The target is a thioredoxin domain-containing protein from the Terrabacteria group.

Target sequence: MAPPSIVGGALRRIVPVAFAAALTACSSGISGPLPDPPTPVTATEFVTLVAAESPAVVNVWASWCLPCRSEAPLIAAGSQSHPGVAFIGLNVKDTESGASGFIAEFLSEADMIHVSDSSGRIPIDLGAGTGVPATFFYASDGTLIATHRGVIDEPTLARYLDEIDR

Starting minibinder sequence: RELIIVRDRDRNYYFDDYRDAYDFLLRVSRDDDNGPYGVKFGDYYGVYERRGDNPTYYRVDADDDLLDRILR

Folding the sequences together gives this model.
Amino acid sequence: MAPPSIVGGALRRIVPVAFAAALTACSSGISGPLPDPPTPVTATEFVTLVAAESPAVVNVWASWCLPCRSEAPLIAAGSQSHPGVAFIGLNVKDTESGASGFIAEFLSEADMIHVSDSSGRIPIDLGAGTGVPATFFYASDGTLIATHRGVIDEPTLARYLDEIDR
Amino acid sequence: RELIIVRDRDRNYYFDDYRDAYDFLLRVSRDDDNGPYGVKFGDYYGVYERRGDNPTYYRVDADDDLLDRILR
């Protein structure tokens, strides 16, 4: 009867290594290092990303957008309660430092992919116009099933999330 | 920390917390008086409008003439 290698493996597996190093790096509060800014994307790259990640929610936001600050906790909570849905933050017409600061303050607990469109043309092409925030809901087959312009409330967000998370 | 100025027609209102500024915008904007309102947030200038219950915010990268009309 061969003993399970768990005894030896357990000690070697706690070379908890990268995670322990990450803990030593992240001891600061708000004044600590900011997260990476959103990754710039072209319209073609954005469409490809959404298709690959669907079912998905796209949330259009900016750090200078007062209503965006108000809704961000709902977006973050939605990303946690619906892990089967990809959340994509589309940062528009912003600075890298503004966007990183917003993410650190409001979206640090969100499970999101962050991309940017410095021109703000992608939301226009999607029919949201120039206003922020806006939220788009894509079903698993990549079909855009809903567009919400302006601040979204919890019942509306939950309804669409439940619809696409099928 | 950052000074926020909300322009409602010919009056400026001053806030040091974005939540207070946003609560003010919600109170003064209604279906029949939904803006536009000029907003200065630090070095950023924008226009706030309310479309029914869905507040929307724009960044204005326009020239000084547009900013004067919005933030007068």
């Amino acid at each position: 009867m061969a003993p399970p290698s768990i005894v030896g493996g357990a000690l070697r597996r706690i070379v908890p290594v990268a995670f322990a190093a990450a803990l030593t790096a992240c001891s600061s509060g708000i004044s600590g290092p900011l997260p990476d800014p959103p990754t710039p994307v072209t319209a073609t790259e954005f469409v490809t990303l959404v298709a690959a990640e669907s079912p998905a929610v796209v949330n259009v936001w900016a750090s200078w957008c007062l209503p965006c600050r108000s809704e961000a906790p709902l977006i973050a909570a939605g990303s946690q309660s619906h892990p089967g849905v990809a959340f994509i933050g589309l940062n528009v017409k912003d600075t890298e430092s503004g966007a990183s600061g917003f993410i650190a303050e409001f979206l640090s607990e969100a499970d999101m992919i962050h991309v940017s469109d410095s021109s703000g043309r992608i939301p226009i092409d999607l029919g949201a116009g120039t206003g922020v925030p806006a939220t788009f809901f894509y079903a698993s087959d990549g079909t855009l099933i809903a567009t919400h312009r302006g601040v979204i409330d919890e019942p509306t967000l939950a309804r669409y999330l439940d619809e696409i998370d099928r | 920390r950052e000074l926020i100025i909300v322009r409602d027609r010919d009056r400026n209102y001053y806030f040091d917390d974005y939540r207070d500024a946003y609560d003010f915008l919600l109170r003064v904007s209604r279906d029949d008086d939904n803006g536009p309102y000029g907003v200065k947030f630090g070095d950023y200038y924008g226009v706030y409008e309310r479309r029914g219950d869905n507040p929307t915010y724009y960044r204005v990268d326009a020239d000084d003439d547009l900013l004067d009309r919005i933030l007068r």

Every structure and outcome here comes from a computer prediction, and none has been measured in an experiment.

What does L25Y, in the binder's first helix, do to the starting design? It is predicted to impair binding. An aliphatic side chain becomes a larger aromatic one, but neither design has a reliable placement on the target, so contacts cannot explain the decline. The starting design stays as the running best.

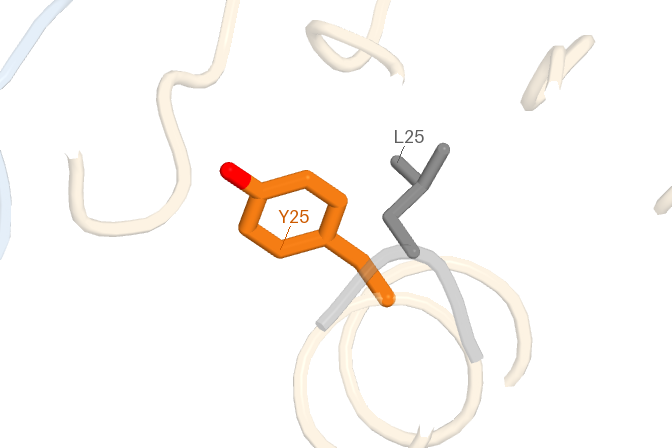
L25Y, with the old binder overlaid on the new pose and no target residue near enough to draw; close-ups show old side chains in gray, new ones in orange and target residues in blue. Dashes in these pictures mark polar contacts in a single prediction; the description keeps to bonds found in a majority of the models.

How does a variant with F41Y in the third strand and R59P in the fifth compare? Predicted binding is about the same. One mutation adds a hydroxyl, while the other removes a positive charge and a backbone NH. The binding mode stays uncertain, and neither is kept.

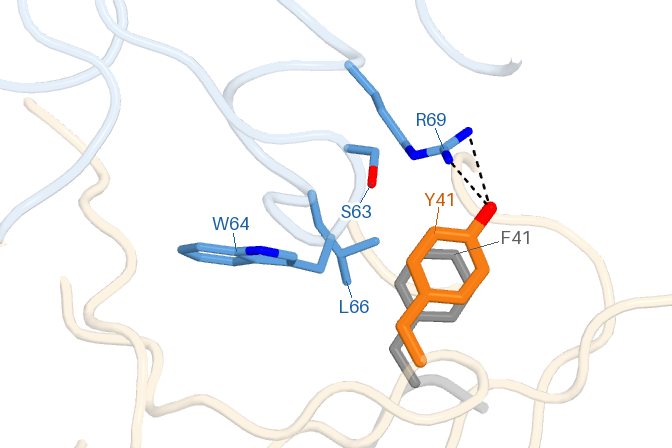
F41Y with target residues S63, W64, L66 and R69.

What follows from R51D, in the fourth strand? Expected affinity hardly changes. Reversing this charge still leaves the binder without a well-defined position, and R51 stays.

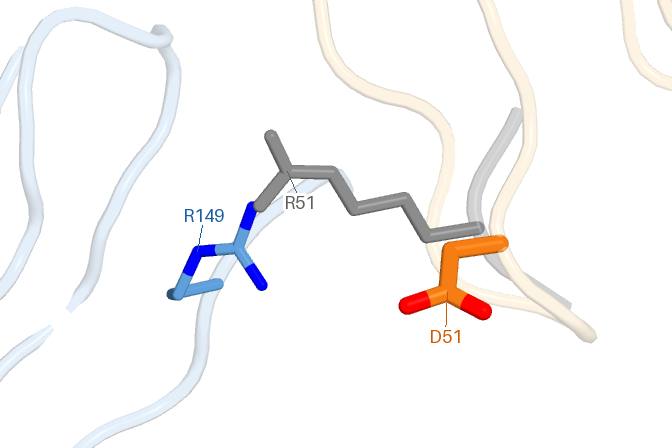
R51D with target residue R149.

What happens with P55M in the fifth strand and D61F in a loop? The pair is expected to reduce affinity. A rigid proline and an acidic residue give way to larger hydrophobic side chains, but there is no dependable interface from which to assign a cause. Both are dropped.

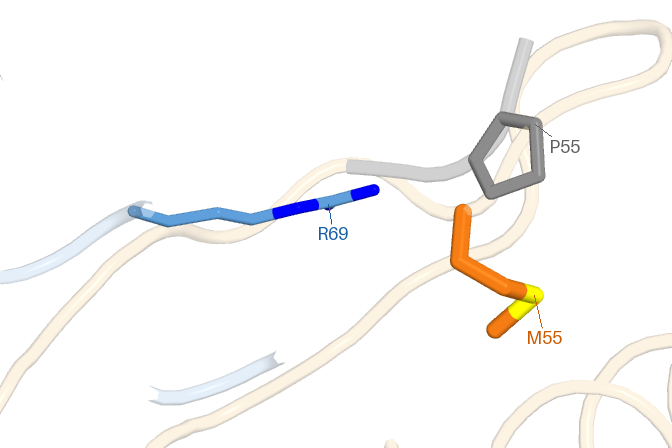
P55M with target residue R69, the old binder overlaid on the new pose.

How do the strand mutations F41D and N54R fare together? This variant is a poorer predicted binder and is set aside. It replaces two neutral side chains with charged ones, and with the docking still uncertain, neither can be singled out.

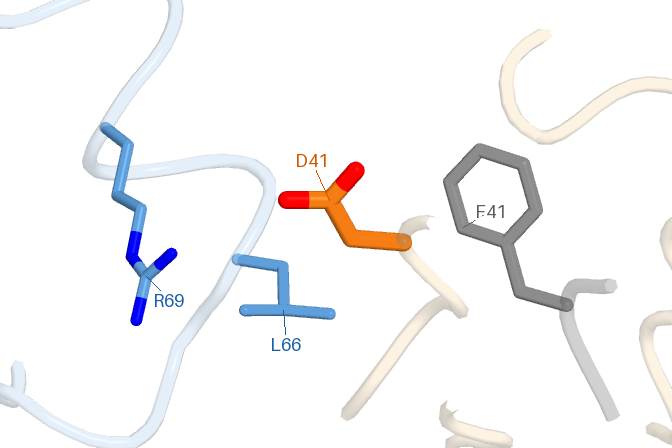
F41D with target residues L66 and R69, the old binder overlaid on the new pose.

What is the effect of L25K, in the first helix? It is predicted to impair binding, so L25 stays. Lysine and tyrosine both fall short here, perhaps because leucine suits the binder's own fold, though there are no trustworthy contacts to judge by.

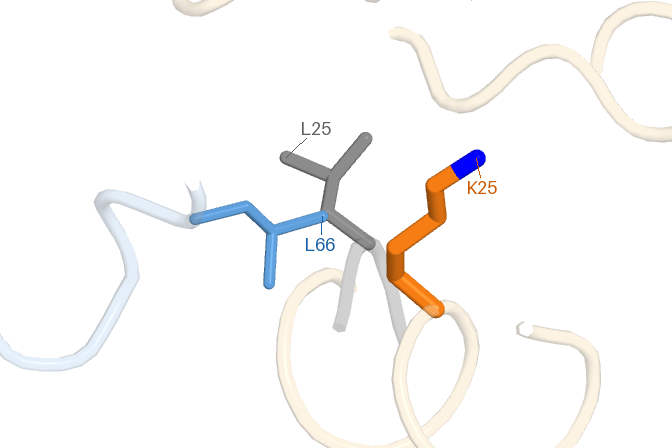
L25K with target residue L66, the old binder overlaid on the new pose.

What comes of Y22E in the first helix with D61E in the loop? Together they are expected to reduce affinity, and they are discarded. The first trades a ring for a negative charge and the second lengthens an acidic side chain. Again, no clear interface emerges to explain the result.

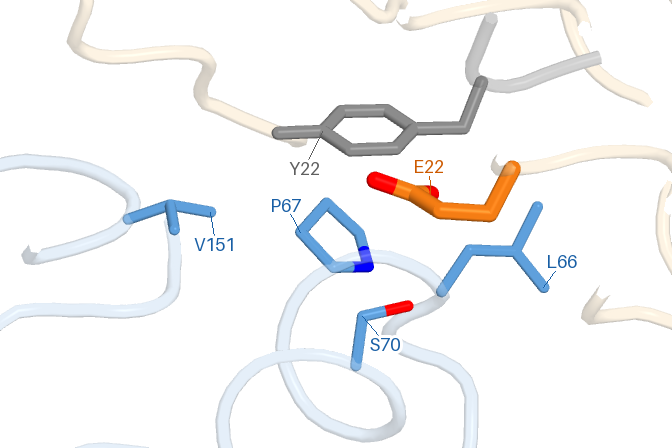
Y22E with target residues L66, P67, S70 and V151.

How does the binder respond to T56V and R59Y, both in the fifth strand? Predicted binding stays roughly level. Valine and tyrosine both suit strands, yet the binder's placement remains unresolved and the starting design remains the running best.

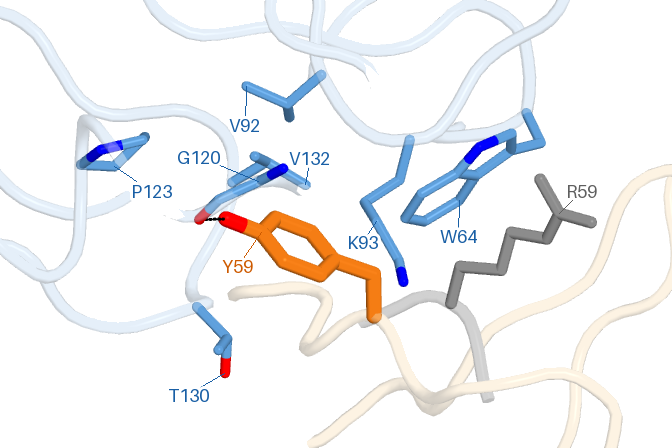
R59Y with target residues W64, V92, K93, G120, P123, T130 and V132.

What does Y22N do in the first helix? It is predicted to improve binding greatly, and this variant becomes the running best. The binder now has a well-defined position, with N22 resting against the target's helical residues L66 and S70 and hydrogen bonding to both the L66 backbone and S70. A short, neutral amide can donate and accept hydrogen bonds at close range, which probably suits this spot better than a bulky ring.

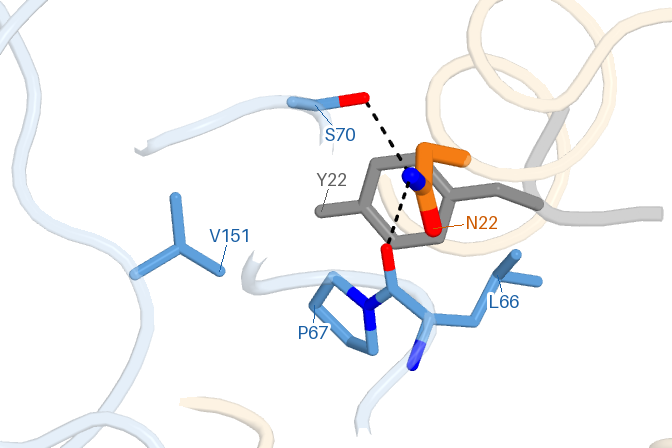
Y22N with target residues L66, P67, S70 and V151.

What happens when R51K in the fourth strand and Y58W in the fifth are added? They are expected to reduce affinity sharply and are not kept. Beforehand, the binder's R51 just grazes the target's T130, and its Y58 lightly brushes W64, T130 and G131. Afterward, the binder has no reliable placement. Tryptophan may be too large here, but the two mutations are not separated.

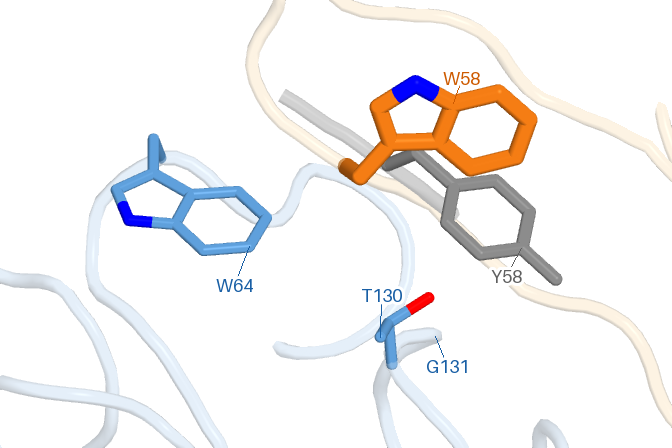
Y58W with target residues W64, T130 and G131, the variant overlaid on the earlier design's pose.

How does F41H, in the third strand, compare with the running best? It is a far poorer predicted binder, so F41 stays. The phenylalanine lies against the target's L66 and R69, whereas with histidine the whole binding mode becomes uncertain. A more polar ring is probably a poor partner for the hydrophobic L66.

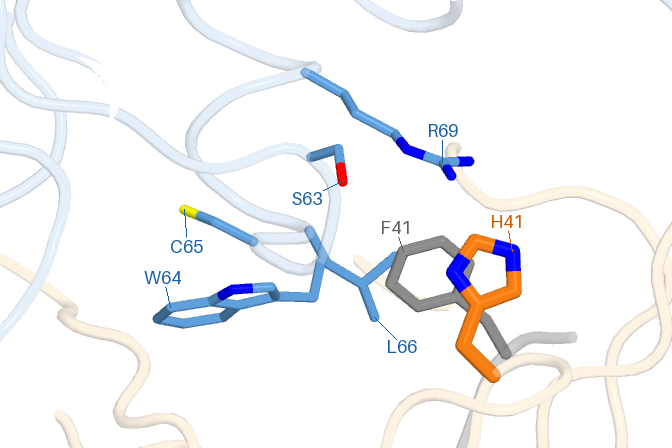
F41H with target residues S63, W64, C65, L66 and R69.

What results from N22V in the first helix and Y57F in the fifth strand? The pair is predicted to impair binding severely and is dropped. V22 still touches the target's L66 and S70, but its side chain cannot make the asparagine's hydrogen bonds. The binder's Y57 sits against target residues W64, C65, L66 and P67 and forms a backbone-to-backbone hydrogen bond with V132, while F57 only skims G131 and V132. Both contact points weaken, and this variant alone cannot show which mutation is responsible.

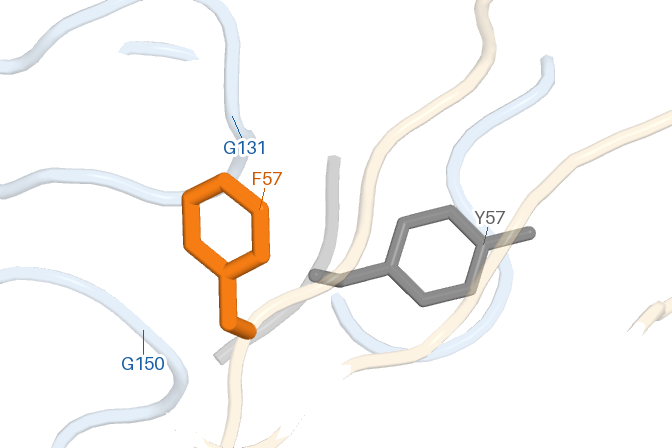
Y57F with target residues G131 and G150, the old binder overlaid on the new pose.

What about T56M with Y57F, side by side in the fifth strand? They are expected to enhance affinity, and both enter the running best. Where T56 only brushes the target's G131, V132, R149 and G150, the longer M56 settles against G131, R149 and G150. F57 keeps the tyrosine's contacts, including the backbone bond to V132, so the hydroxyl appears dispensable and N22V looks the likelier cause of the previous decline.

Elsewhere, the binder's N54 gains a hydrogen bond to the target's H148 and a contact with G150. Less favorably, its R51 comes near the similarly charged R149, and N22 loses its packing against S70 while keeping the hydrogen bond. Neither mutation can take sole credit for the net gain.

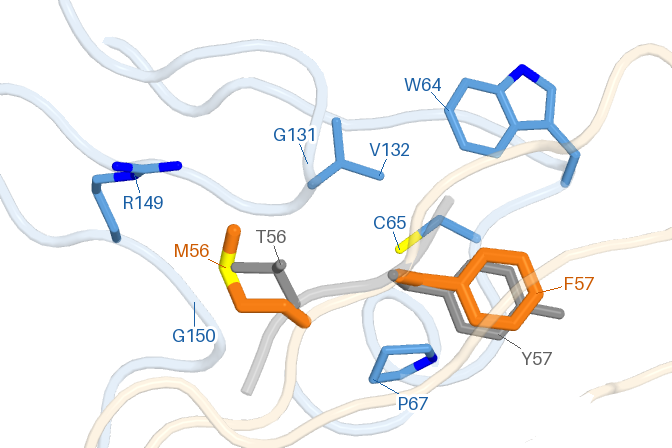
Y57F and T56M with target residues W64, C65, P67, G131, V132, R149 and G150.

What does Y18W do in the first helix? It leaves predicted binding about the same, and Y18 stays. Tryptophan keeps the tyrosine's contacts with the target's R69 and F106 and also reaches L66 and S70. However, the binder's I4 and N22 lose contact with L66, including N22's hydrogen bond to its backbone. The gains and losses seem to cancel.

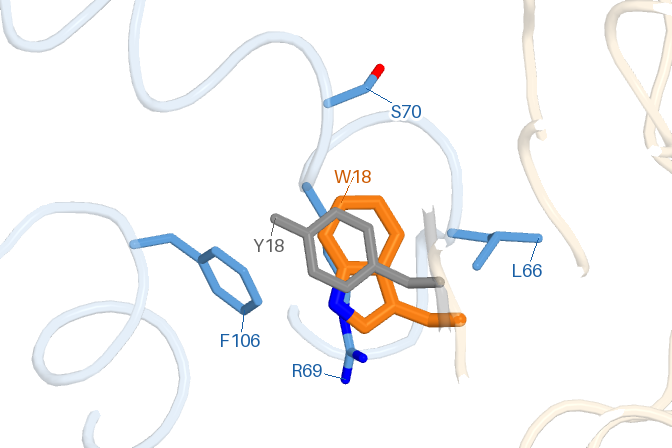
Y18W with target residues L66, R69, S70 and F106.

How do Y18T in the first helix and P55H in the fifth strand fare? The variant is a much poorer predicted binder and is discarded. T18 hydrogen bonds to the target's R69 and still touches it, but no longer reaches F106. H55 keeps the proline's packing and backbone hydrogen bond with the target's V151, while the neighboring N54 gives up H148 and G150 and leans on R149. Losing the aromatic ring at 18 is a plausible cause, though P55H may contribute.

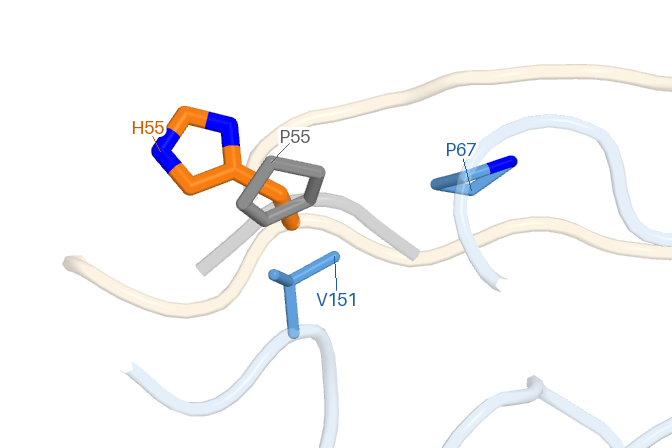
P55H with target residues P67 and V151.

What is the effect of M56V, in the fifth strand? Expected affinity is essentially unchanged, and M56 stays. Valine still contacts the target's G131 but falls short of R149 and G150. Methionine's extra reach therefore seems to matter little, which cautions against crediting those contacts with the earlier gain.

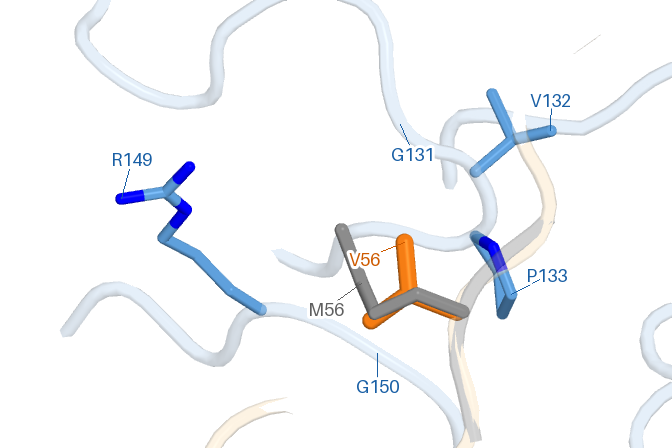
M56V with target residues G131, V132, P133, R149 and G150.

What happens with N22Y, which restores the original helix residue? It is predicted to impair binding, so N22 stays. Tyrosine lies against the target's P67 and S70 but loses the L66 contact and both hydrogen bonds. The binder's F57 also loses touch with L66, while its P55 gains P67. This single mutation supports the inference that the small amide fits better than the ring.

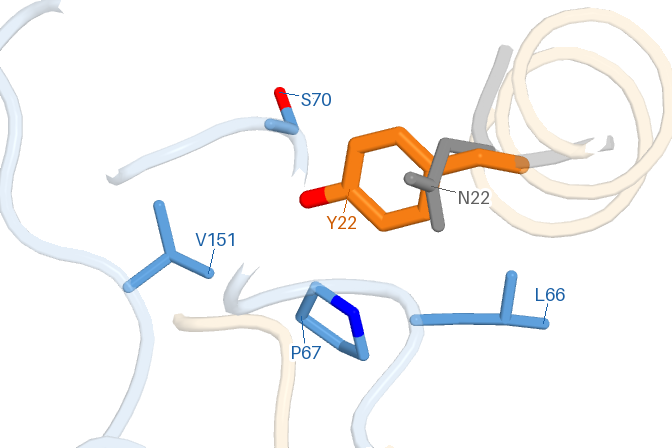
N22Y with target residues L66, P67, S70 and V151.

How does F41L, in the third strand, compare? It is about equal as a predicted binder, and F41 stays. Like phenylalanine, leucine nestles against the target's W64, L66 and R69. Taken with the histidine result, this suggests that hydrophobic character matters more here than an aromatic ring.

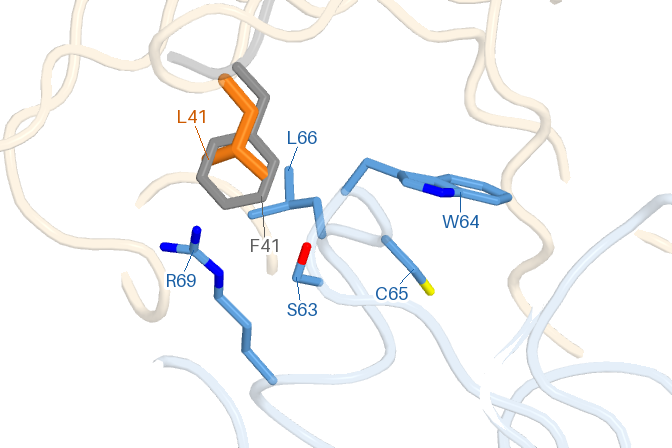
F41L with target residues S63, W64, C65, L66 and R69.

What follows from Y58F, in the fifth strand? Predicted binding barely moves, and Y58 stays. Both rings rest on the target's loop residues T130 and G131, so the hydroxyl appears to add little.

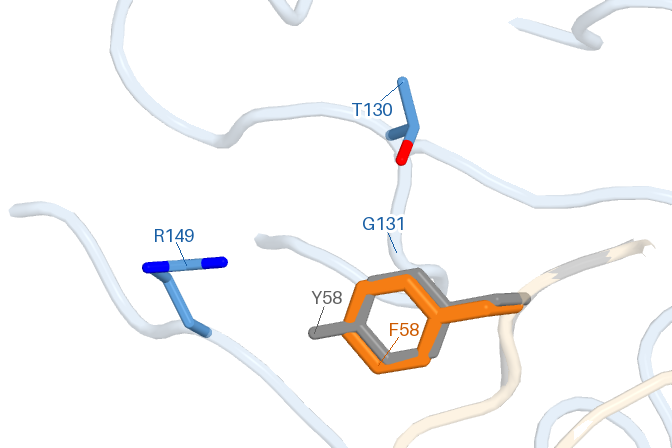
Y58F with target residues T130, G131 and R149.

The best design overall carries Y22N, T56M and Y57F. It is a far better predicted binder than the starting design and has a confidently modelled interface.

Final sequence: RELIIVRDRDRNYYFDDYRDANDFLLRVSRDDDNGPYGVKFGDYYGVYERRGDNPMFYRVDADDDLLDRILR

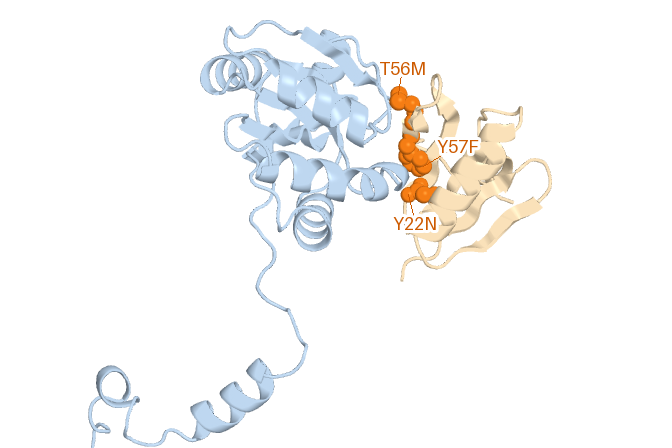
The final complex, with the target in pale blue, the binder in pale orange and the side chains that differ from the start as orange spheres.

Against this target, the predictions favor a small, neutral hydrogen-bonding side chain at binder position 22, where asparagine engages the target's L66 backbone and S70. Around it they favor hydrophobic cover for the target's W64 to R69 stretch: phenylalanine or leucine at 41, an aromatic ring at 57, and tyrosine or tryptophan at 18, which also reaches F106.

The binder's fifth strand carries much of the rest, with backbone hydrogen bonds from P55 to the target's V151 and from F57 to V132, and a bond from N54 to H148. Methionine or valine serves at 56, and tyrosine or phenylalanine at 58. The final model also has salt bridges from the binder's E2 and D61 to the target's R69 and K93, though no variant isolates their value.

The predictions disfavor tyrosine at 22 and histidine at 41. Valine at 22, threonine at 18 and tryptophan at 58 also call for caution, although each appears only alongside a second mutation.